The target is kinesin light chain from leotiomyceta.

Target sequence: MANLASIYKKQGRWKEAEELNVQVMETRKRVLGAEHSDTLTSMNNLALTWKRQGRGAEAFNLMGDCKQLRTKTLGIEHPDTISSSTILTRWQTEKLDIDVSAADKAA

Starting nanobody, numbered sequentially along the chain: EVQLVESGGGLVQAGGSLRLSCAASGFLSYAGIMYWYRQAPGKEREWVAAIIFAGTTRYADSVKGRFTISRDNSKNTVYLQMNSLKPEDTAVYYCNVNNYPSGSGSENYWGQGTQVTVSS

The two are predicted to dock like this:
Amino acid sequence: MANLASIYKKQGRWKEAEELNVQVMETRKRVLGAEHSDTLTSMNNLALTWKRQGRGAEAFNLMGDCKQLRTKTLGIEHPDTISSSTILTRWQTEKLDIDVSAADKAA
Amino acid sequence: EVQLVESGGGLVQAGGSLRLSCAASGFLSYAGIMYWYRQAPGKEREWVAAIIFAGTTRYADSVKGRFTISRDNSKNTVYLQMNSLKPEDTAVYYCNVNNYPSGSGSENYWGQGTQVTVSS
């Protein structure tokens, strides 16, 4: 399922890729548990997919959950935890700069 | 649903300081950017400051160097430290959460506001 979602992305089939990514994440959560490293990888990948689809709030929420669980299980200095934190910071900064620019234009 | 409650407003002399708090309750996503706005009587609401989850800040030119926004993510609380206050800072101060846009819209939540009055 994860490999098929990657193929769909290359073909521009983002909705089909998203549906498979959700199924993979939910199956891993049920079978392996919410804190399993494979489940957290699925959360990360789905969040990236949602970000590319313009679903920024959902992407950020899921990546935030991923980062929080990685912090709990791996620690704040683990490379995977740092990766999630860096992505969240980048996404929030992008939105902040958009919002500030829009407020300046509306003024 | 997110609810925002501002506190810390009051009357202060010019040159004084005041610290506002905005406590969020309910589900608050990491996508939320926390803003402060203010509205003086008879004026349009204006943006004052913003902070993201990781701590990056932005300020309106009128308050740069005088106001500092910060957040405590463990308490879902944002603060606005206001120093060197001027009578023109007199306004109702509102906190706002504006989430990253999704395909059908963004989540936008406002508090009820807290009054800041700066006497000369």
């Amino acid at each position: 399922m994860a490999n098929l979602a990657s193929i769909y992305k290359k073909q521009g089939r983002w909705k089909e890729a998203e549906e498979l990514n959700v199924q993979v994440m939910e199956t891993r959560k049920r079978v392996l548990g919410a804190e399993h490293s494979d489940t957290l990888t699925s959360m990360n990948n789905l969040a990236l997919t949602w970000k590319r689809q313009g679903r920024g709030a959902e992407a950020f929420n899921l990546m935030g959950d991923c980062k929080q669980l990685r912090t709990k299980t791996l620690g704040i200095e683990h490379p995977d935890t740092i990766s999630s934190s860096t992505i969240l910071t980048r996404w929030q900064t992008e939105k902040l700069d958009i919002d500030v620019s829009a407020a300046d234009k509306a003024a | 649903e997110v609810q925002l409650v501002e506190s810390g407003g009051g009357l202060v002399q010019a040159g004084g300081s005041l610290r506002l708090s905005c406590a969020a309750s309910g589900f608050l996503s990491y996508a939320g950017i926390m803003y402060w706005y203010r509205q003086a009587p008879g004026k349009e609401r204006e943006w004052v400051a913003a902070i993201i989850f990781a701590g990056t800040t932005r300020y309106a030119d009128s308050v740069k160097g005088r106001f500092t926004i910060s957040r405590d993510n463990s308490k879902n609380t944002v603060y606005l430290q206001m120093n060197s206050l001027k009578p023109e800072d007199t306004a109702v101060y509102y906190c706002n959460v504006n989430n990253y846009p999704s395909g059908s819209g963004s989540e936008n939540y406002w508090g009820q506001g807290t009054q800041v009055t700066v006497s000369s």

All structures and outcomes here are computed rather than measured.

The first step is I33F. In CDR1 of the binder, I33 rests against target K95 and L96. The I33F variant is predicted to bind less tightly than the starting design, which remains the baseline. It cannot be placed on the target with confidence, perhaps because a rigid ring is too bulky for this site.

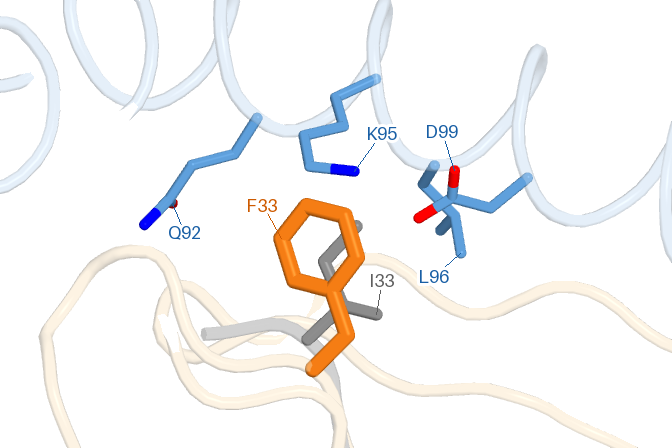
I33F beside target Q92, K95, L96 and D99, with the old side chain gray, the new one orange and target residues blue. Dashes in these pictures mark polar contacts in a single prediction; the description keeps to bonds found in a majority of the models.

Next comes S29D+Y100V. Binder S29 in CDR1 grazes target N61, while Y100 in CDR3 lies against target K51, G56 and K95 and hydrogen-bonds to K51. Predicted binding is roughly preserved, and the baseline stands. V100 only brushes target A57, but binder Y30 gains a hydrogen bond to target D65, which may offset the lost packing.

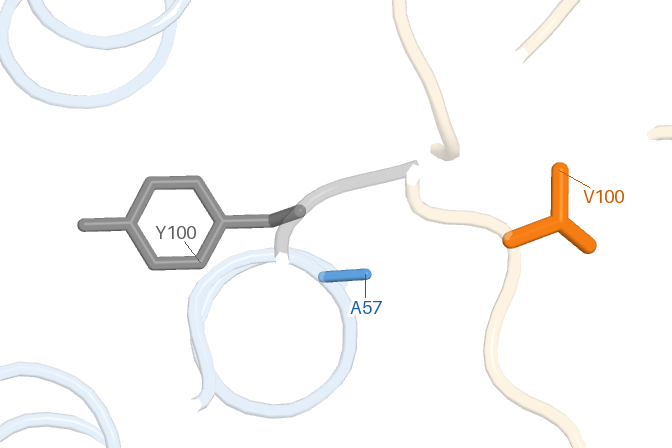
Y100V beside target A57, with the two binders superimposed.

F53L+N99Y alters residues in CDR2 and CDR3 whose backbones hydrogen-bond to target Q92 and K95, respectively. Following these substitutions, the binder is expected to hold about as tightly as the baseline, and neither is kept. Both bonds survive, probably because main-chain bonds depend little on the side chain.

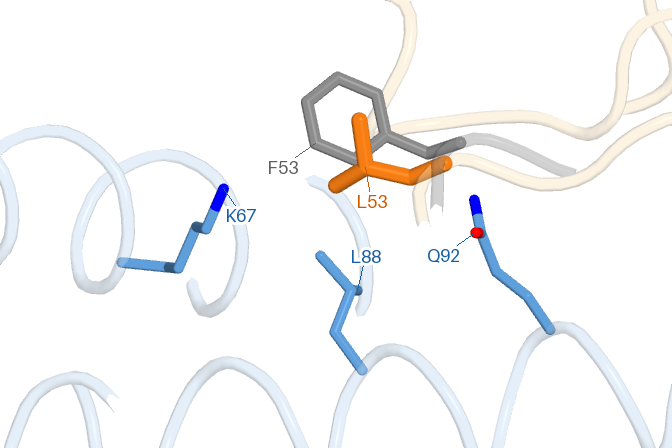
F53L with target K67, L88 and Q92.

Y30H+A31F+I52L spans CDR1 and CDR2. Binder Y30 covers target F60 and G64 and hydrogen-bonds to Q68 and Q92, A31 meets target F60, and I52 meets target Q92 and L96. According to the structural model, the set decreases binding, so it is dropped. No reliable complex emerges. A smaller ring at 30 or crowding at 31 could be responsible.

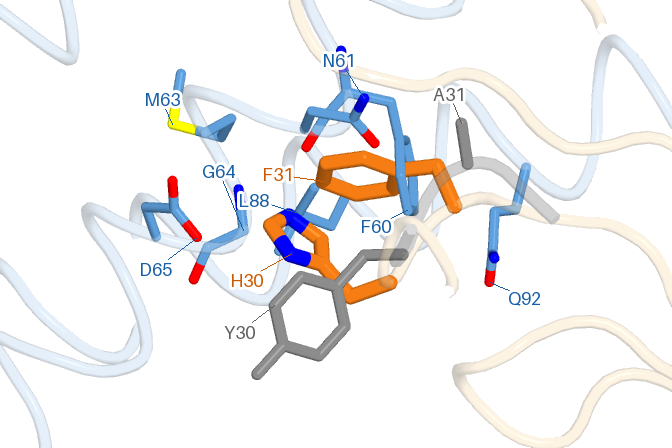
A31F and Y30H overlaid on the baseline pose, near target F60, G64, D65 and Q92.

In S29G+A54G+Y100N, binder S29 starts at the edge of target N61, A54 in CDR2 against target T89, and Y100 against target K51, G56 and K95. The variant about matches the baseline in predicted binding and is set aside. G54 and N100 merely skim target Q92 and K95, again suggesting that the ring at 100 is dispensable.

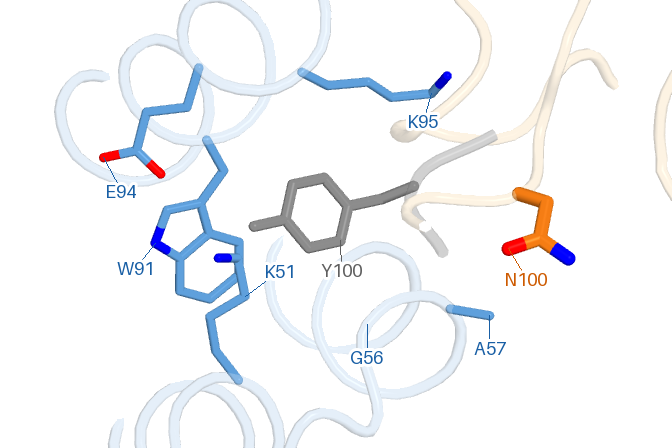
Y100N with target K51, G56, A57, W91, E94 and K95.

I52Y+F53Y changes neighbors in CDR2. I52 touches target Q92 and L96, and the F53 backbone bonds to target Q92. With the pair in place, predicted binding rises, and this becomes the baseline. The binder shifts, and Y52 spreads over target T89, Q92, T93 and L96, hydrogen-bonding to T93, while Y53 makes little contact. Tyrosine at 52 plausibly suits this partly polar helix surface, although the step does not separate the two substitutions.

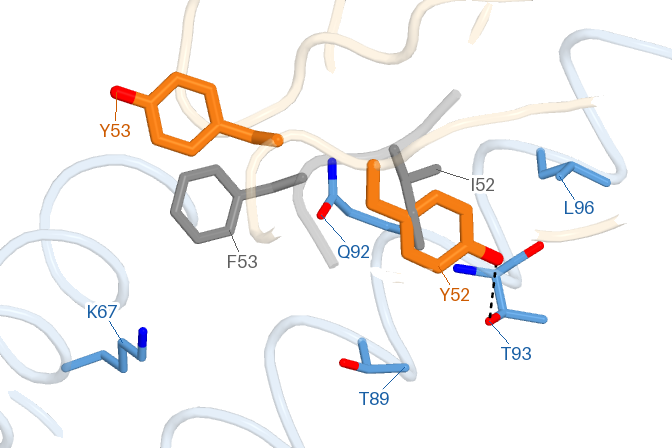
I52Y and F53Y with target K67, T89, Q92, T93 and L96.

Y30W+N98D+S104R follows. Binder Y30 now lies along target F60, N61, G64 and Q68, with side-chain bonds to D65 and Q68. In CDR3, N98 bonds to target K95 and D99, and S104 grazes the latter. The variant is predicted to bind far less tightly and is discarded. Its placement is uncertain, but tryptophan lacks the tyrosine hydroxyl, and binder D98 might repel target D99.

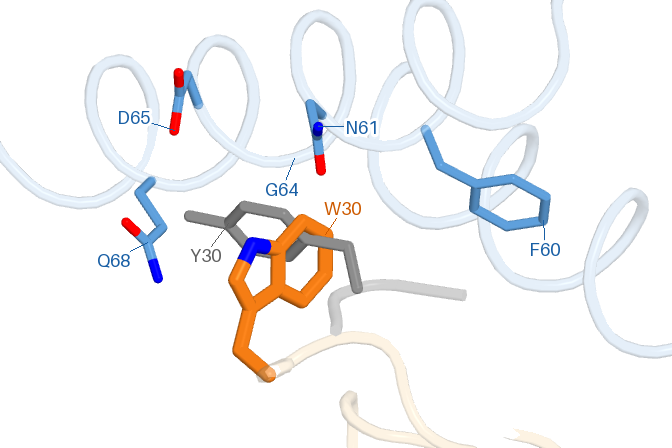
Y30W overlaid on the baseline pose, with target F60, N61, G64, D65 and Q68.

A31S+Y52I replaces the alanine on target F60 and the tyrosine bonded to target T93. Modelled binding is impaired, so the baseline holds. S31 still meets target F60, but I52 reaches only target Q92 and L96, and binder Y30 loses contacts as the pose moves. This is consistent with a useful role for Y52, though serine may contribute to the loss.

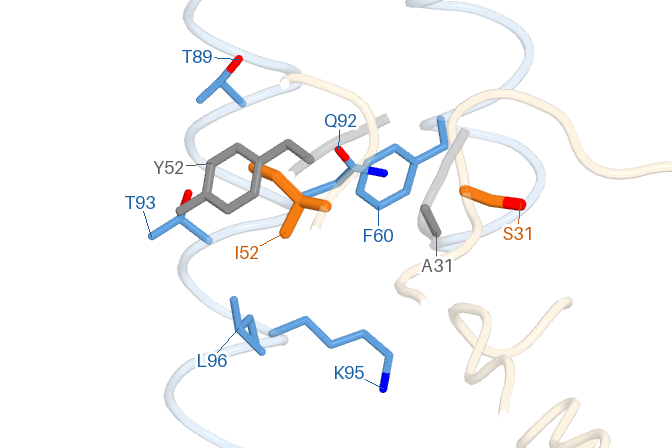
Y52I and A31S with target F60, T89, Q92, T93, K95 and L96.

In I33L+R58L, both original residues touch target L96: R58 from CDR2, and I33 while also meeting target Q92 and K95. Following this change, the binder is expected to hold far less tightly, and the pair is dropped. No dependable pose is found. Since phenylalanine also fares poorly at 33, the shape of isoleucine may matter, but the loss of R58 could too.

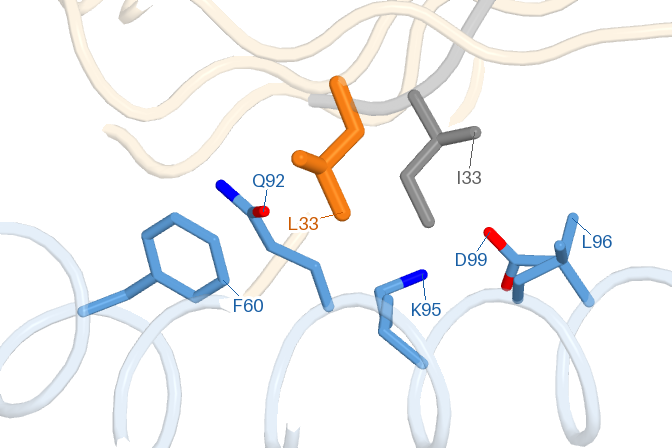
I33L with target F60, Q92, K95, L96 and D99.

Y100E changes a CDR3 residue whose only steady contact is now a backbone hydrogen bond to target K95. According to the structural model, it increases binding, and it joins the baseline. E100 makes the same bond, so the contacts do not explain the gain. Attraction to the nearby lysine is possible, and would fit the lack of gain in the sets carrying uncharged valine or asparagine.

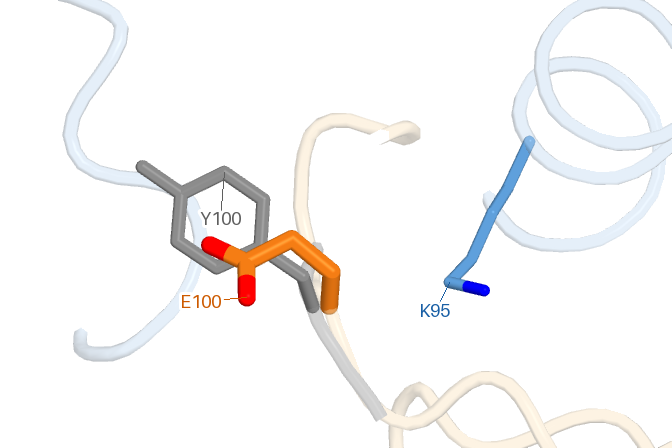
Y100E beside target K95.

A50I+N98E+P101Y alters binder A50, which skims target L96 from CDR2; N98, bonded to target K95 and D99; and P101, which sits on target G56, A57 and F60 from CDR3. The set falls far below the baseline in predicted binding and is not kept. No convincing complex forms, possibly because E98 brings a negative charge toward target D99.

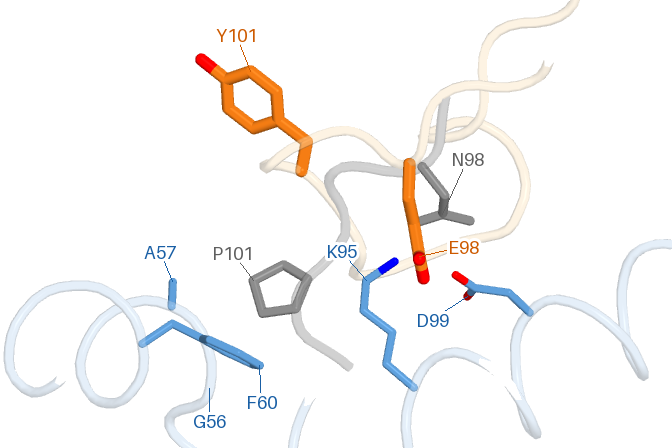
P101Y and N98E overlaid on the baseline pose, with target G56, A57, F60, K95 and D99.

N98H alone replaces the asparagine that bonds to target K95 and D99. With it in place, predicted binding falls sharply, and N98 stays. The binder adopts a different pose, with H98 bonded to target D80. Together with the aspartate and glutamate variants, this suggests that a small, neutral amide helps position the loop.

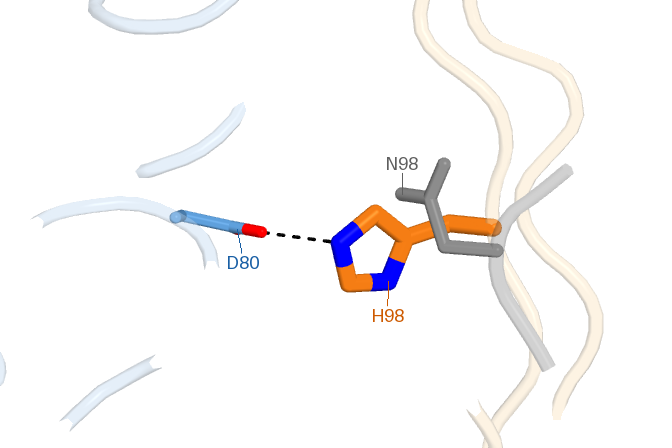
N98H beside target D80, with the two binders superimposed.

In Y52N+P101Y+S104N, binder Y52 starts on target T89, Q92, T93 and L96, P101 on target G56, A57 and F60, and S104 without a steady partner. The variant is predicted to bind more tightly and becomes the baseline. N52 bonds to the backbone of target Q92 and still touches L96, Y101 adds target K95 to the proline's contacts, and N104 remains free. The pose shifts, bringing framework W47 against target A103. The larger ring at 101 may bridge the target helices better, but no substitution can take sole credit.

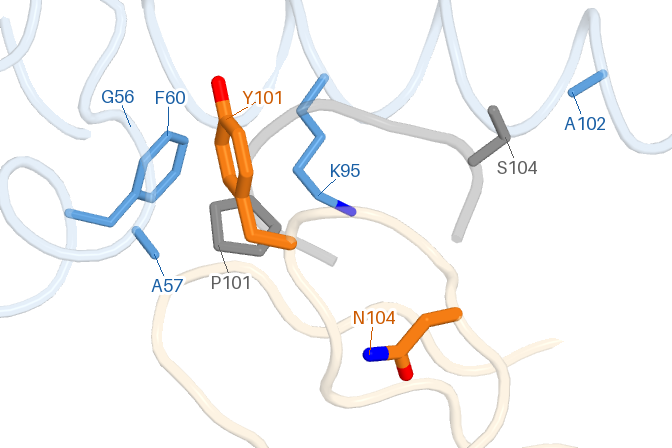
P101Y and S104N with target G56, A57, F60, K95 and A102.

T56P+Y101F changes binder T56 in CDR2, which leans on target L96, and the tyrosine covering target G56, A57, F60 and K95. Predicted binding is severely impaired, and the baseline is retained. The variant has no trustworthy placement. Proline may distort CDR2, or the hydroxyl at 101 may matter.

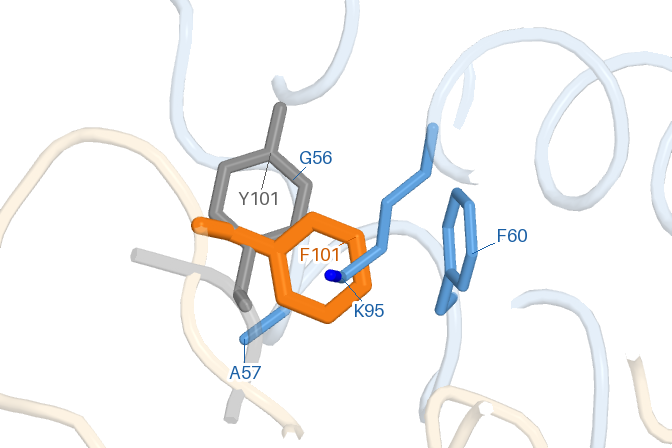
Y101F with target G56, A57, F60 and K95.

Y30T+A50R replaces the tyrosine bonded to target D65 and Q68 and an alanine just within reach of target L96 and V100. Following this step, the binder is expected to hold much more weakly, so neither is kept. The pose is unresolved. Threonine is probably too short to replace the ring, and arginine may fit badly beside nonpolar residues.

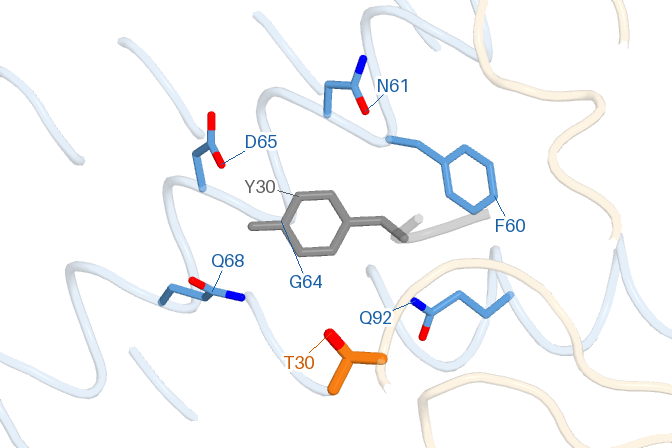
Y30T overlaid on the baseline pose, near target F60, D65, Q68 and Q92.

R58F+Y101H alters binder R58, which lies on target L96 and V100 and forms a salt bridge with D97, and Y101, on the patch around target F60. According to the structural model, the pair greatly decreases binding, and it is rejected. No new contacts can be assigned, but phenylalanine cannot form the salt bridge and histidine offers less packing surface, so either could contribute.

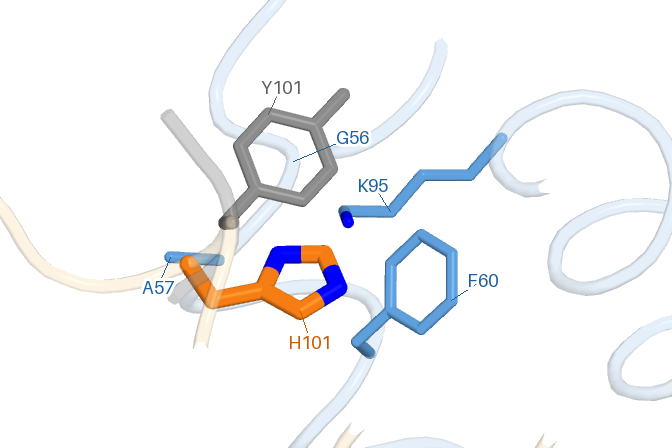
Y101H overlaid on the baseline pose, with target G56, A57, F60 and K95.

In Y30P+Y53F+T56Y, both original tyrosines hydrogen-bond to target Q68, and binder T56 touches target L96. The set is predicted to underperform the baseline by a wide margin and is dropped. It finds no clear seat on the target, plausibly because both hydroxyls and the ring at 30 disappear together.

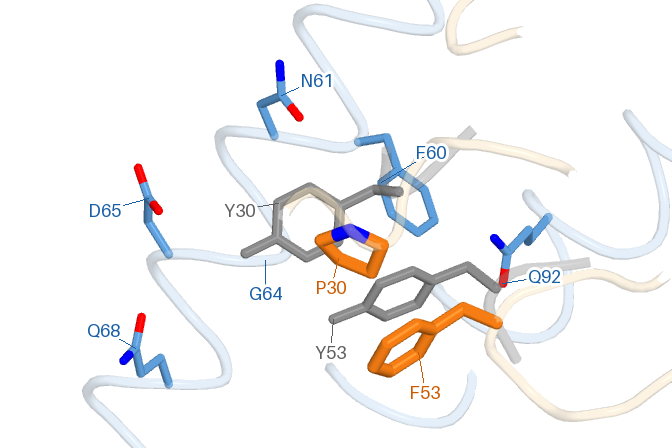
Y30P and Y53F with target F60, N61, G64, D65, Q68 and Q92.

Y101D replaces only the ring lying on target G56, A57, F60 and K95. With aspartate in place, predicted binding falls, and Y101 stays. D101 just brushes target A57, and binder Y53 loses its bond to target Q68. A short, charged side chain seems unable to cover this largely nonpolar patch.

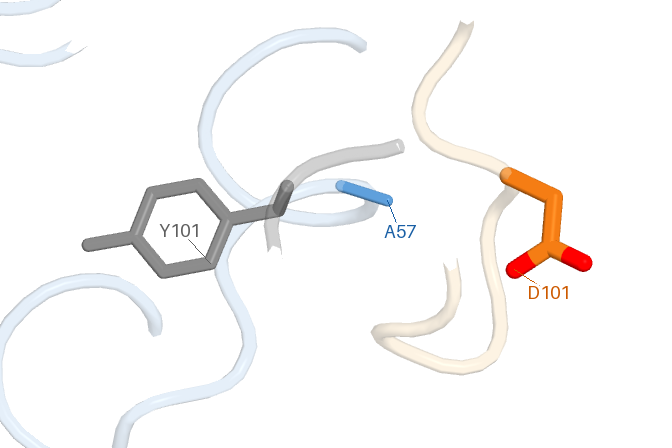
Y101D beside target A57, with the two binders superimposed.

The best design carries I52N+F53Y+Y100E+P101Y+S104N. It is predicted to bind far better than the start, with moderate confidence in the modelled interface.

Final sequence: EVQLVESGGGLVQAGGSLRLSCAASGFLSYAGIMYWYRQAPGKEREWVAAINYAGTTRYADSVKGRFTISRDNSKNTVYLQMNSLKPEDTAVYYCNVNNEYSGNGSENYWGQGTQVTVSS

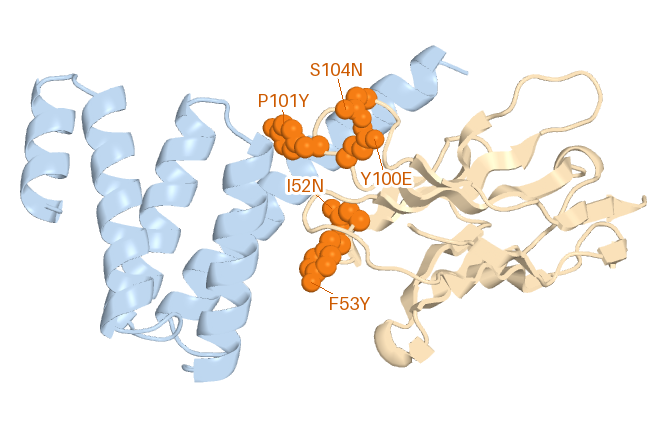
The final complex, with the target pale blue, the binder pale orange and side chains that differ from the start as orange spheres.

The predictions favor a binder that flanks target F60 with tyrosines at 30 and 101, the first also hydrogen-bonding to target D65 and Q68, the second reaching target K95. Along the helix bearing target L96 and V100, binder I33, W47, T56 and R58 supply packing, and R58 pairs with target D97. Position 52 appears to suit a hydrogen-bonding side chain, tyrosine or asparagine, with Y53 beside it bonding to target Q68 in the final pose. Asparagine is favored at 98 and glutamate at 100.

The clearest things to avoid, each predicted to weaken binding on its own, are phenylalanine at 33, histidine at 98 and aspartate at 101. The predictions also disfavor replacing binder Y30, T56 or R58, enlarging A50, or putting an acid at 98, though that evidence comes only from combined substitutions.